# Designing a minibinder against a DUF4178 domain

How does a small protein grip a surface made mostly of loops and crowded with arginine and lysine? These long, positively charged side chains offer salt bridges, but they are flexible and already well served by water. Among them lie methionine and aromatic rings, which offer nonpolar surface to a partner of the right shape.

The target is a DUF4178 domain-containing protein from Actinomycetes, possibly a single domain of it, and the binder is a helical protein of 77 residues. All structures and binding outcomes here are computed predictions, and none has been measured.

Target sequence: MPAEEPLTRASFRKLSRISTPEPMPRLPTRRWTDAEWARLRLGHKARRMKGKWQVFAEDETVYVHRSWTGHGVFEACLEEDPEGGWRIASAVVESDPERYRSRGPEFASVTLELVLSSVVLGEPAEELWARYAELLES

Starting binder: DEEEDLFNLLMDYMYSPDQGATIEELADIIRKIGLGPEGLYELMMKVFKENGYDDQKEIDELWEQLKKLLEAAKANQ

This is the structural model for those sequences.
Amino acid sequence: MPAEEPLTRASFRKLSRISTPEPMPRLPTRRWTDAEWARLRLGHKARRMKGKWQVFAEDETVYVHRSWTGHGVFEACLEEDPEGGWRIASAVVESDPERYRSRGPEFASVTLELVLSSVVLGEPAEELWARYAELLES
Amino acid sequence: DEEEDLFNLLMDYMYSPDQGATIEELADIIRKIGLGPEGLYELMMKVFKENGYDDQKEIDELWEQLKKLLEAAKANQ
Repeated sequence: MPAEEPLTRASFRKLSRISTPEPMPRLPTRRWTDAEWARLRLGHKARRMKGKWQVFAEDETVYVHRSWTGHGVFEACLEEDPEGGWRIASAVVESDPERYRSRGPEFASVTLELVLSSVVLGEPAEELWARYAELLES
Repeated sequence: DEEEDLFNLLMDYMYSPDQGATIEELADIIRKIGLGPEGLYELMMKVFKENGYDDQKEIDELWEQLKKLLEAAKANQ
């Protein structure tokens, strides 16, 4: 059922690429099913001012941008897992503090996984949100 | 650039506490821009429209919060 077309870079008014990409030393370890990956590839467009993230994919790379400024924050490359499904094989995060203020490697990893799980897939992601809150307060 | 910096810092301050933006940082950039209240409001409207946000109620609510925050910051100088 072809209900939705994937979002692309052109689907968004104002995007800019990560200016100072830094490899993420910690990556989400989740294995995404084929169905989950198919949904992730459709992307996400923030509908309200308070929605923080805009997401699209090109090939096997997911691009995560701040909705307000269009600044790129994460780029995550996925690859097929030999046992089925997909894994994040590598990712970069913006390191220019004028664009995105980092709170360390674990926070970046949790944030990236939260965006994909909660924002794009719509999952409750209760354990990830709890971890996010713990890291935010420290 | 200053317009983009203002927008990003304002939205981070209001909606993205993980970014650690402070009212002092916000006040500093507003002072650097050098616009009075009416000019600053017009700048916000322009920047929001450029980013695809045209809900006037949301913008006005944010503006009222910004005015209150800037008054408080000035009183503490």

Each design mutates the reference, meaning the best binder so far, and is compared with it.

## 1. E25I

Q: What happens when E25I puts a branched hydrocarbon in the binder's second helix?

A: The result is a large predicted loss, and the starting binder remains the reference. Glu25 forms a salt bridge with the target's Arg101, which isoleucine cannot do. The variant has no reliable modelled pose, suggesting that this charge pair helps locate the binder.

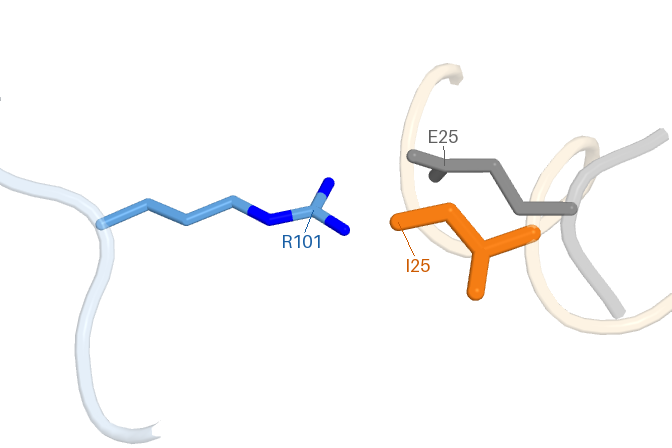
E25I near the target's Arg101, overlaid on the earlier pose, with the old side chain gray, the new one orange and target residues blue. Dashes in these pictures mark polar contacts in a single prediction; only those that persist from model to model count as bonds in the text.

## 2. D18L

Q: How does D18L fare in the loop after the first helix?

A: Predicted affinity is much lower, so the mutation is dropped. Asp18 hydrogen bonds to the target's Tyr132, packs against its Phe107 and uses its own backbone to bond with target Arg103. Leucine is similar in shape but nonpolar, and no convincing complex emerges. The carboxylate probably matters more than extra nonpolar contact would.

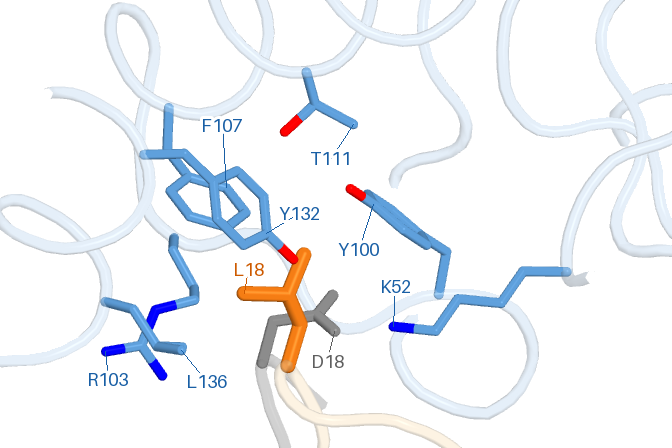
D18L overlaid on the earlier pose, among the target's Lys52, Arg103, Phe107 and Tyr132.

## 3. N8E, D18E, Y53W

Q: What comes of combining N8E in the first helix with the loop mutations D18E and Y53W?

A: They bring a large predicted gain, and all three enter the reference. Glu18 keeps the aspartate's contacts and, being one carbon longer, reaches salt bridges with the target's Lys52 and Arg66. Meanwhile the binder's Ser16 gains a hydrogen bond to that arginine, and Asp12 loses its salt bridge to it.

Like the tyrosine before it, Trp53 packs on target Met49 and bonds to the backbone of target Ser67. It trades contact with the target's Trp68 and a bond to the Ser67 side chain for packing against Arg48 and Ser67. Glu8 rests on target Thr69, as asparagine does. Better charge pairing and a broader ring could both help, but their shares cannot be separated.

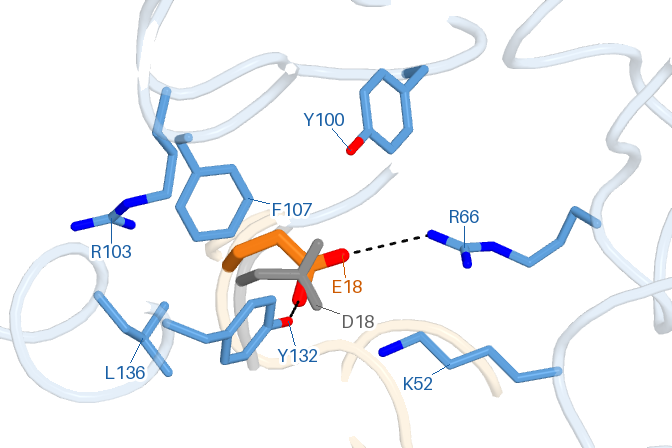
D18E with the target's Lys52, Arg66, Arg103, Phe107 and Tyr132.

## 4. F7Y, E18Q, E58Y

Q: What is the effect of F7Y in the first helix, E18Q in the loop and E58Y in the fourth helix?

A: The predicted effect is strongly negative, with no dependable pose, and the reference stands. Tyr7 adds a hydroxyl to a ring that packs on the target's Met49, Trp68 and Thr69. Tyr58 replaces an acid lying against target Arg48 and Met49. Gln18 keeps glutamate's length but lacks the charge for its salt bridges, a plausible cause that this combination does not isolate.

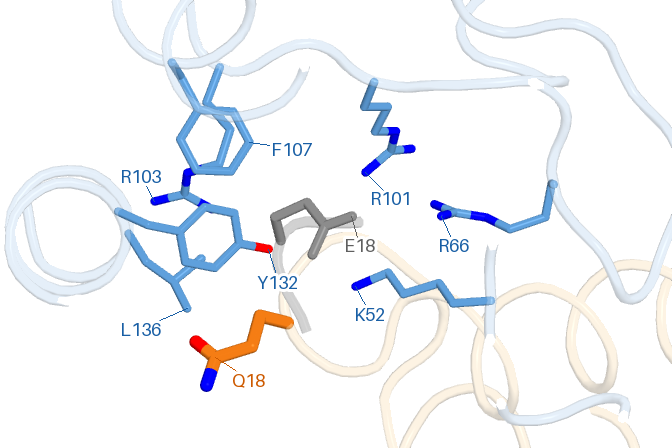
E18Q overlaid on the earlier pose, near the target's Lys52, Arg66 and Arg103.

## 5. F7A, E18L, F48L

Q: How does the binder respond to three aliphatic replacements, F7A, E18L and F48L?

A: There is a large predicted loss, and none is kept. The binder's Phe7 and Phe48 both pack on the target's Met49, and smaller side chains would cover it less well. Leu18 again removes the loop's carboxylate. The complex cannot be modelled with confidence, and any of these changes could contribute.

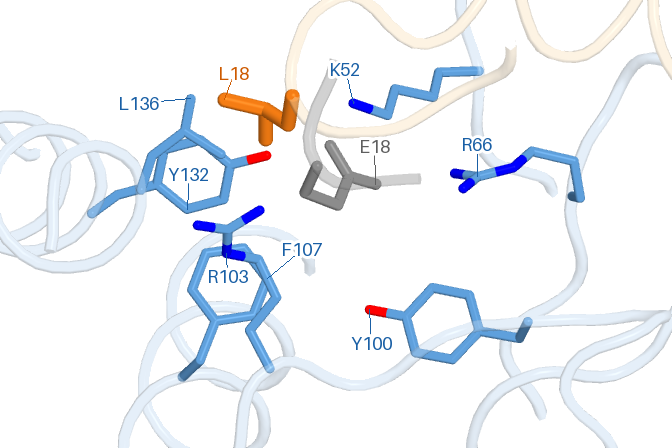
E18L overlaid on the earlier pose, beside the target's Lys52, Arg66 and Phe107.

## 6. Y15E, S16W, W53Y

Q: What if Y15E and S16W alter the end of the first helix while W53Y restores the original tyrosine?

A: Predicted affinity is far lower, leaving the reference unchanged. Glu15 puts a charge where tyrosine packs on the target's Lys50 and Trp68. Trp16 replaces a small serine that hydrogen bonds to target Lys52 and Arg66, while Tyr53 offers less ring surface than tryptophan. Crowding and lost packing are both plausible, but there is no trustworthy pose to tell them apart.

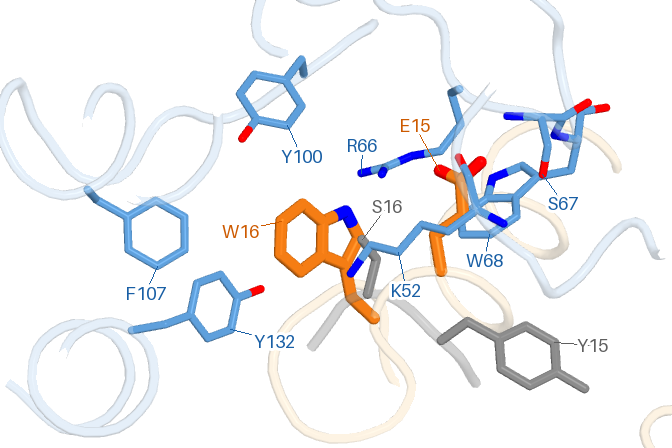
S16W and Y15E overlaid on the earlier pose, with the target's Lys52, Arg66 and Trp68.

## 7. E4D

Q: What does E4D do near the binder's amino terminus?

A: Predicted affinity is essentially unchanged, and the reference keeps Glu4. That glutamate only grazes the target's Lys14, and the shorter aspartate makes no persistent contact. So marginal an interaction seems to contribute little.

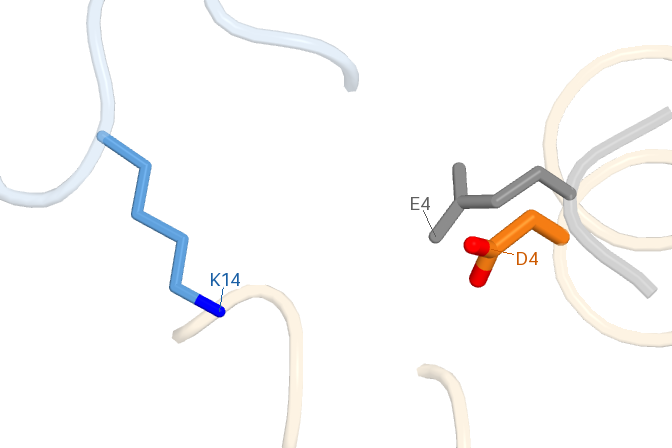
E4D and the target's Lys14.

## 8. Y15L

Q: What follows when Y15L exchanges a ring for an aliphatic side chain?

A: This is a predicted gain, and Leu15 joins the reference. Leucine preserves tyrosine's packing on the target's Lys50 and Trp68 and its backbone bond to target Lys52, and it also touches target Met49.

Further along the helix, the binder's Asp5 gains a salt bridge to target Lys14, and Glu8 pairs with target Arg13 and Lys14. The binder's Phe7 loses its packing on Met49 and Trp68, and Ser16 also leaves Trp68. The compact leucine may let the helix settle differently against the target.

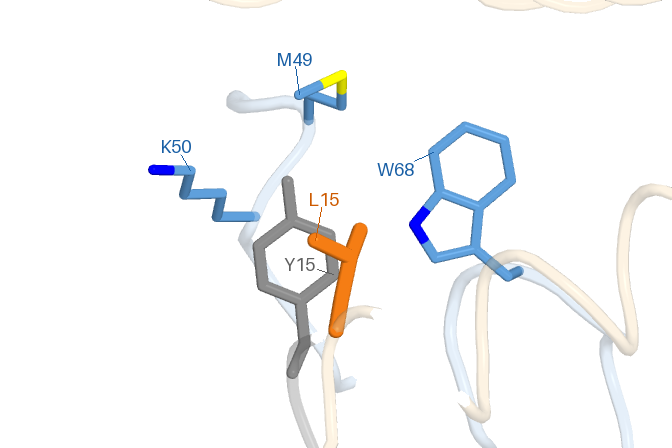
Y15L with the target's Met49, Lys50 and Trp68.

## 9. E18A

Q: What is the result of trimming the loop glutamate to a methyl group with E18A?

A: The predicted effect is large and negative, so Glu18 stays. In the current reference it forms a salt bridge with the target's Lys52, bonds through its backbone to target Arg103 and packs on target Leu136. Alanine merely brushes this region. The binder shifts, and its Gln19 loses contact with target Tyr100, which suggests that Glu18 also positions the surrounding loop.

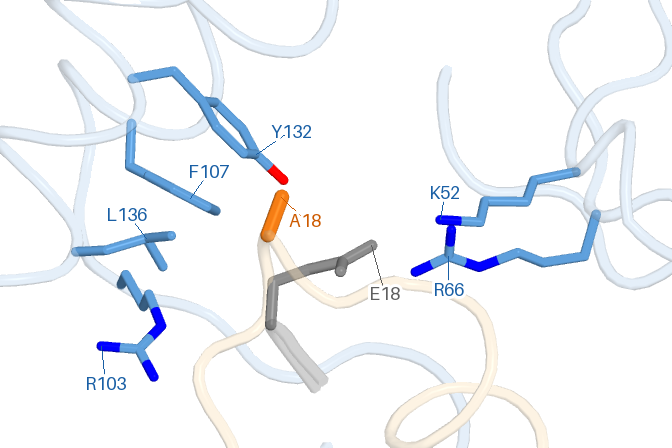
E18A among the target's Lys52, Arg103, Phe107, Tyr132 and Leu136.

## 10. E18Y

Q: And how does an aromatic side chain fare there, in E18Y?

A: It gives a large predicted loss and is discarded, with no credible pose found. Tyrosine can pack and hydrogen bond, but it cannot replace the salt bridge to the target's Lys52. Since both small and large neutral residues fare poorly, negative charge appears to be what this position needs.

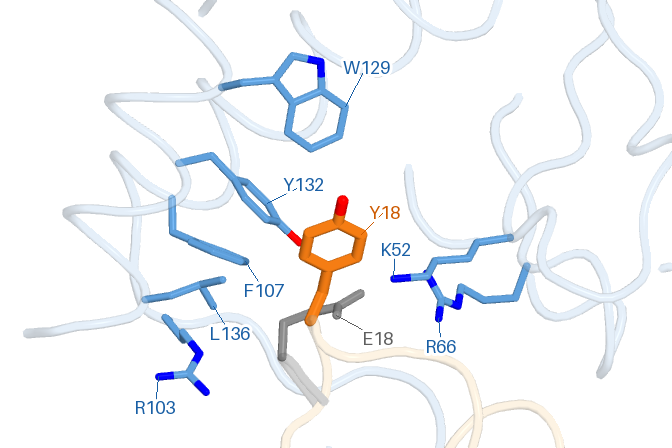
E18Y overlaid on the earlier pose, near the target's Lys52, Phe107, Trp129 and Tyr132.

## 11. D12N, L15M, E58K

Q: How do D12N and L15M in the first helix combine with E58K in the fourth?

A: Predicted affinity is much lower, and the reference holds. Asn12 cannot form the salt bridge that Asp12 makes with the target's Arg66 in this reference. Met15 is a more flexible occupant of the patch formed by target Met49, Lys50 and Trp68. Lys58 reverses a charge beside that same methionine. The pose becomes uncertain, perhaps because a less acidic binder suits this basic surface poorly.

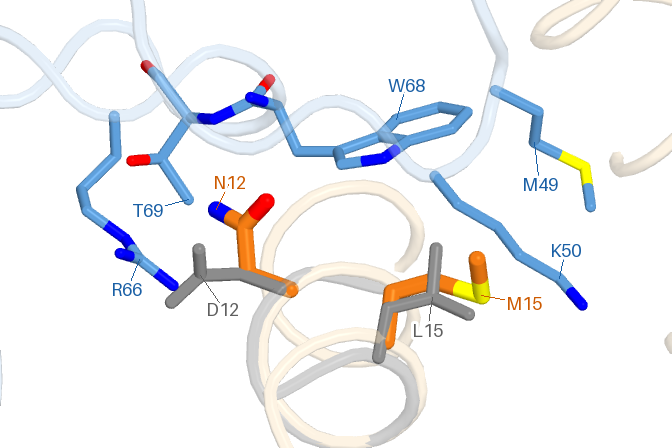
D12N and L15M overlaid on the earlier pose, with the target's Met49, Lys50, Arg66 and Trp68.

## 12. A27V

Q: What does A27V do in the second helix?

A: The predicted effect is positive, and Val27 is carried forward. Neither alanine nor valine makes steady contact with the target, so the interface does not explain the result. Valine might improve packing within the binder, but that is conjecture.

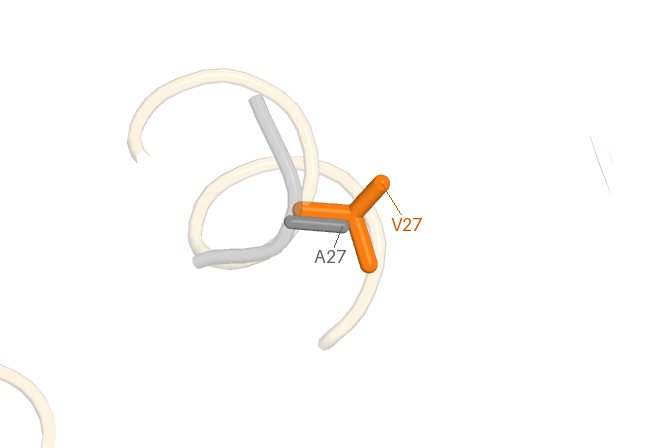
A27V, with no target residue close enough to be drawn.

## 13. Q19S

Q: What happens when Q19S shortens a polar side chain in the loop?

A: Predicted affinity is lower, and Gln19 is retained. Glutamine packs on the target's Tyr100 and hydrogen bonds to the backbone of target Arg101. Serine bonds to Arg101 through its own backbone but loses the packing, probably for lack of reach. The binder's Leu15 also exchanges contact with target Met49 for Lys50.

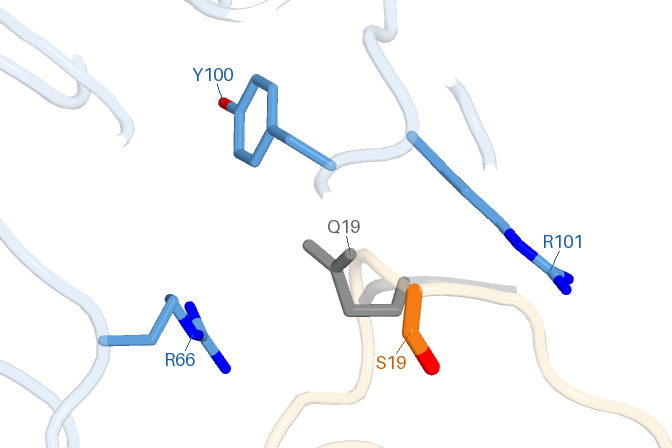
Q19S near the target's Arg66, Tyr100 and Arg101.

## 14. S16N

Q: What about lengthening a nearby polar side chain with S16N?

A: The outcome is a predicted loss, so serine remains. Ser16 hydrogen bonds to the target's Arg66, whereas asparagine bonds to and packs against target Lys52. That lysine is also the partner of the binder's Glu18, so the new contact may be a poor substitute for holding Arg66.

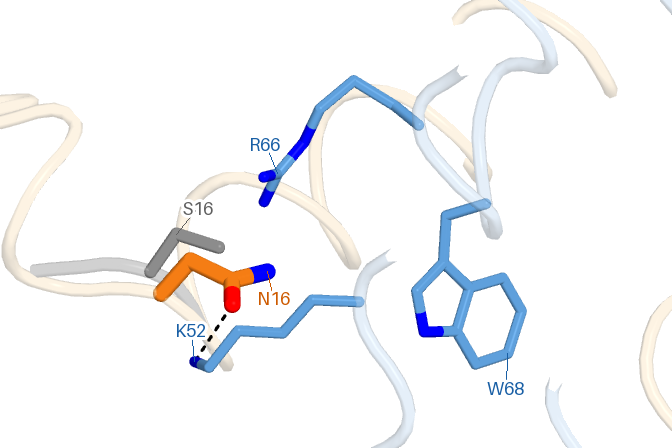
S16N with the target's Lys52, Arg66 and Trp68.

## 15. L15K, E18A, E50H

Q: What is the joint effect of L15K, E18A and the third-helix mutation E50H?

A: It is a large predicted loss, with no well-defined pose, and all three are dropped. Lys15 brings a charge to the target's Met49 and Trp68, and His50 gives up glutamate's salt bridge with target Arg13. Because E18A alone causes a large predicted loss, this design says little about the other two mutations.

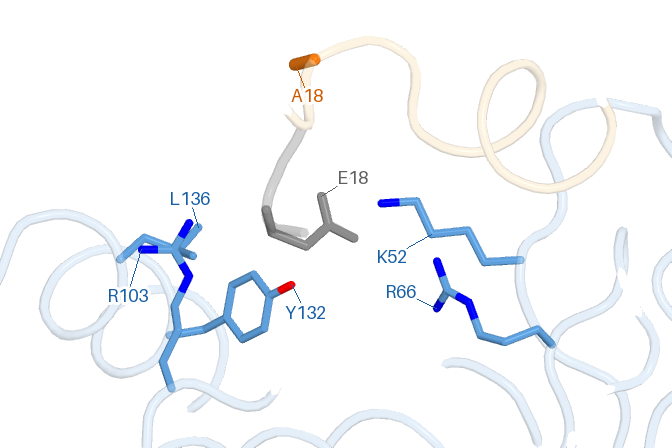
E18A overlaid on the earlier pose, near the target's Lys52, Arg66 and Arg103.

## 16. K68P

Q: How does K68P affect the binder from its fourth helix?

A: The predicted effect is negative, and the lysine stays. Neither residue has a lasting contact with the target, yet the binder's Leu15 loses its packing on target Met49. Proline cannot donate the backbone hydrogen bond that a helix needs, so it may disturb the scaffold supporting the interface.

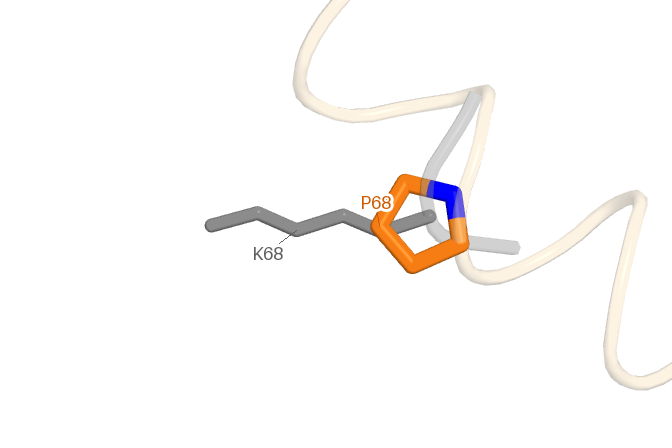
K68P, with no target residue near enough to be shown.

## 17. L9R, M11A, N51K

Q: What results from L9R and M11A in the first helix together with N51K in the third?

A: Predicted affinity is higher, and this design becomes the reference. Leu9 only skims the target, whereas Arg9 forms a salt bridge with target Glu98. Ala11 gives up methionine's contact with target Met49 but still touches target Trp68. Asn51 hardly reaches target Arg13, while Lys51 packs on Trp68 and hydrogen bonds to the backbone of target Ser67 and Trp68.

The binder's Phe7 and Val47 also gain packing on Trp68, and its Tyr13 bonds to the backbone of target Pro97. The small alanine may make room around the tryptophan, although no mutation here is tested alone.

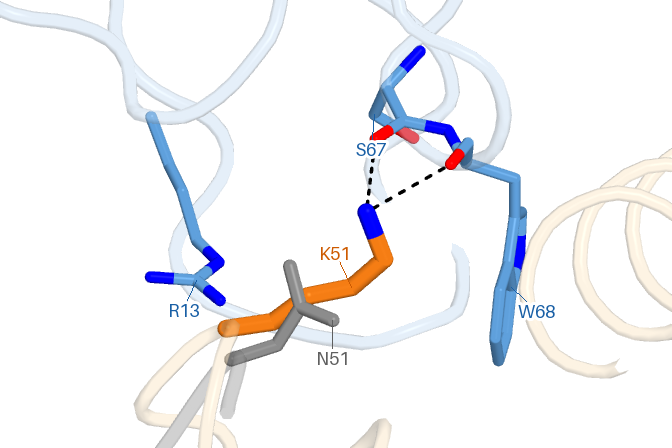
N51K with the target's Arg13, Ser67 and Trp68.

## What this target wants

Design 17 is the best overall, with a confidently modelled interface and a large predicted gain over the start. It carries N8E, L9R, M11A, Y15L, D18E, A27V, N51K and Y53W.

Final binder: DEEEDLFERLADYMLSPEQGATIEELVDIIRKIGLGPEGLYELMMKVFKEKGWDDQKEIDELWEQLKKLLEAAKANQ

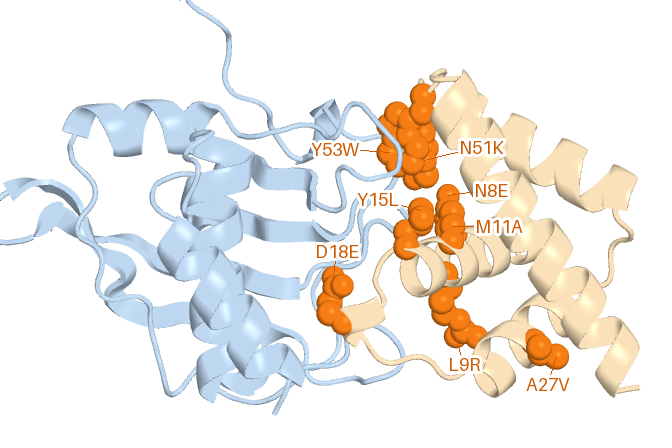
The final complex, with the target pale blue, the binder pale orange and side chains that differ from the start as orange spheres.

The predictions favor acids facing the target's basic residues. The strongest evidence is for binder position 18, where the best designs carry glutamate next to target Lys52, and for Glu25 opposite target Arg101. In the final model, the binder's Asp5 and Glu8 also pair with target Lys14, Asp12 with Arg66, Glu50 with Arg13, Glu58 with Arg48 and Glu61 with Lys50. Positive charge is accommodated where it has a specific partner, as with the binder's Arg9 and Lys51.

They also favor nonpolar cover for the target's Met49 and Trp68, supplied by the binder's Leu15, Phe48, Trp53 and Leu62, with Phe7, Ala11 and Val47 around the tryptophan. Leucine outperforms tyrosine at position 15. In the binder's loop, serine is preferred to asparagine at 16 and glutamine to serine at 19, although Gln19 makes no steady contact in the final model.

The changes to avoid, according to these predictions, are neutral residues at binder position 18, loss of the acid at 25 and proline within the fourth helix.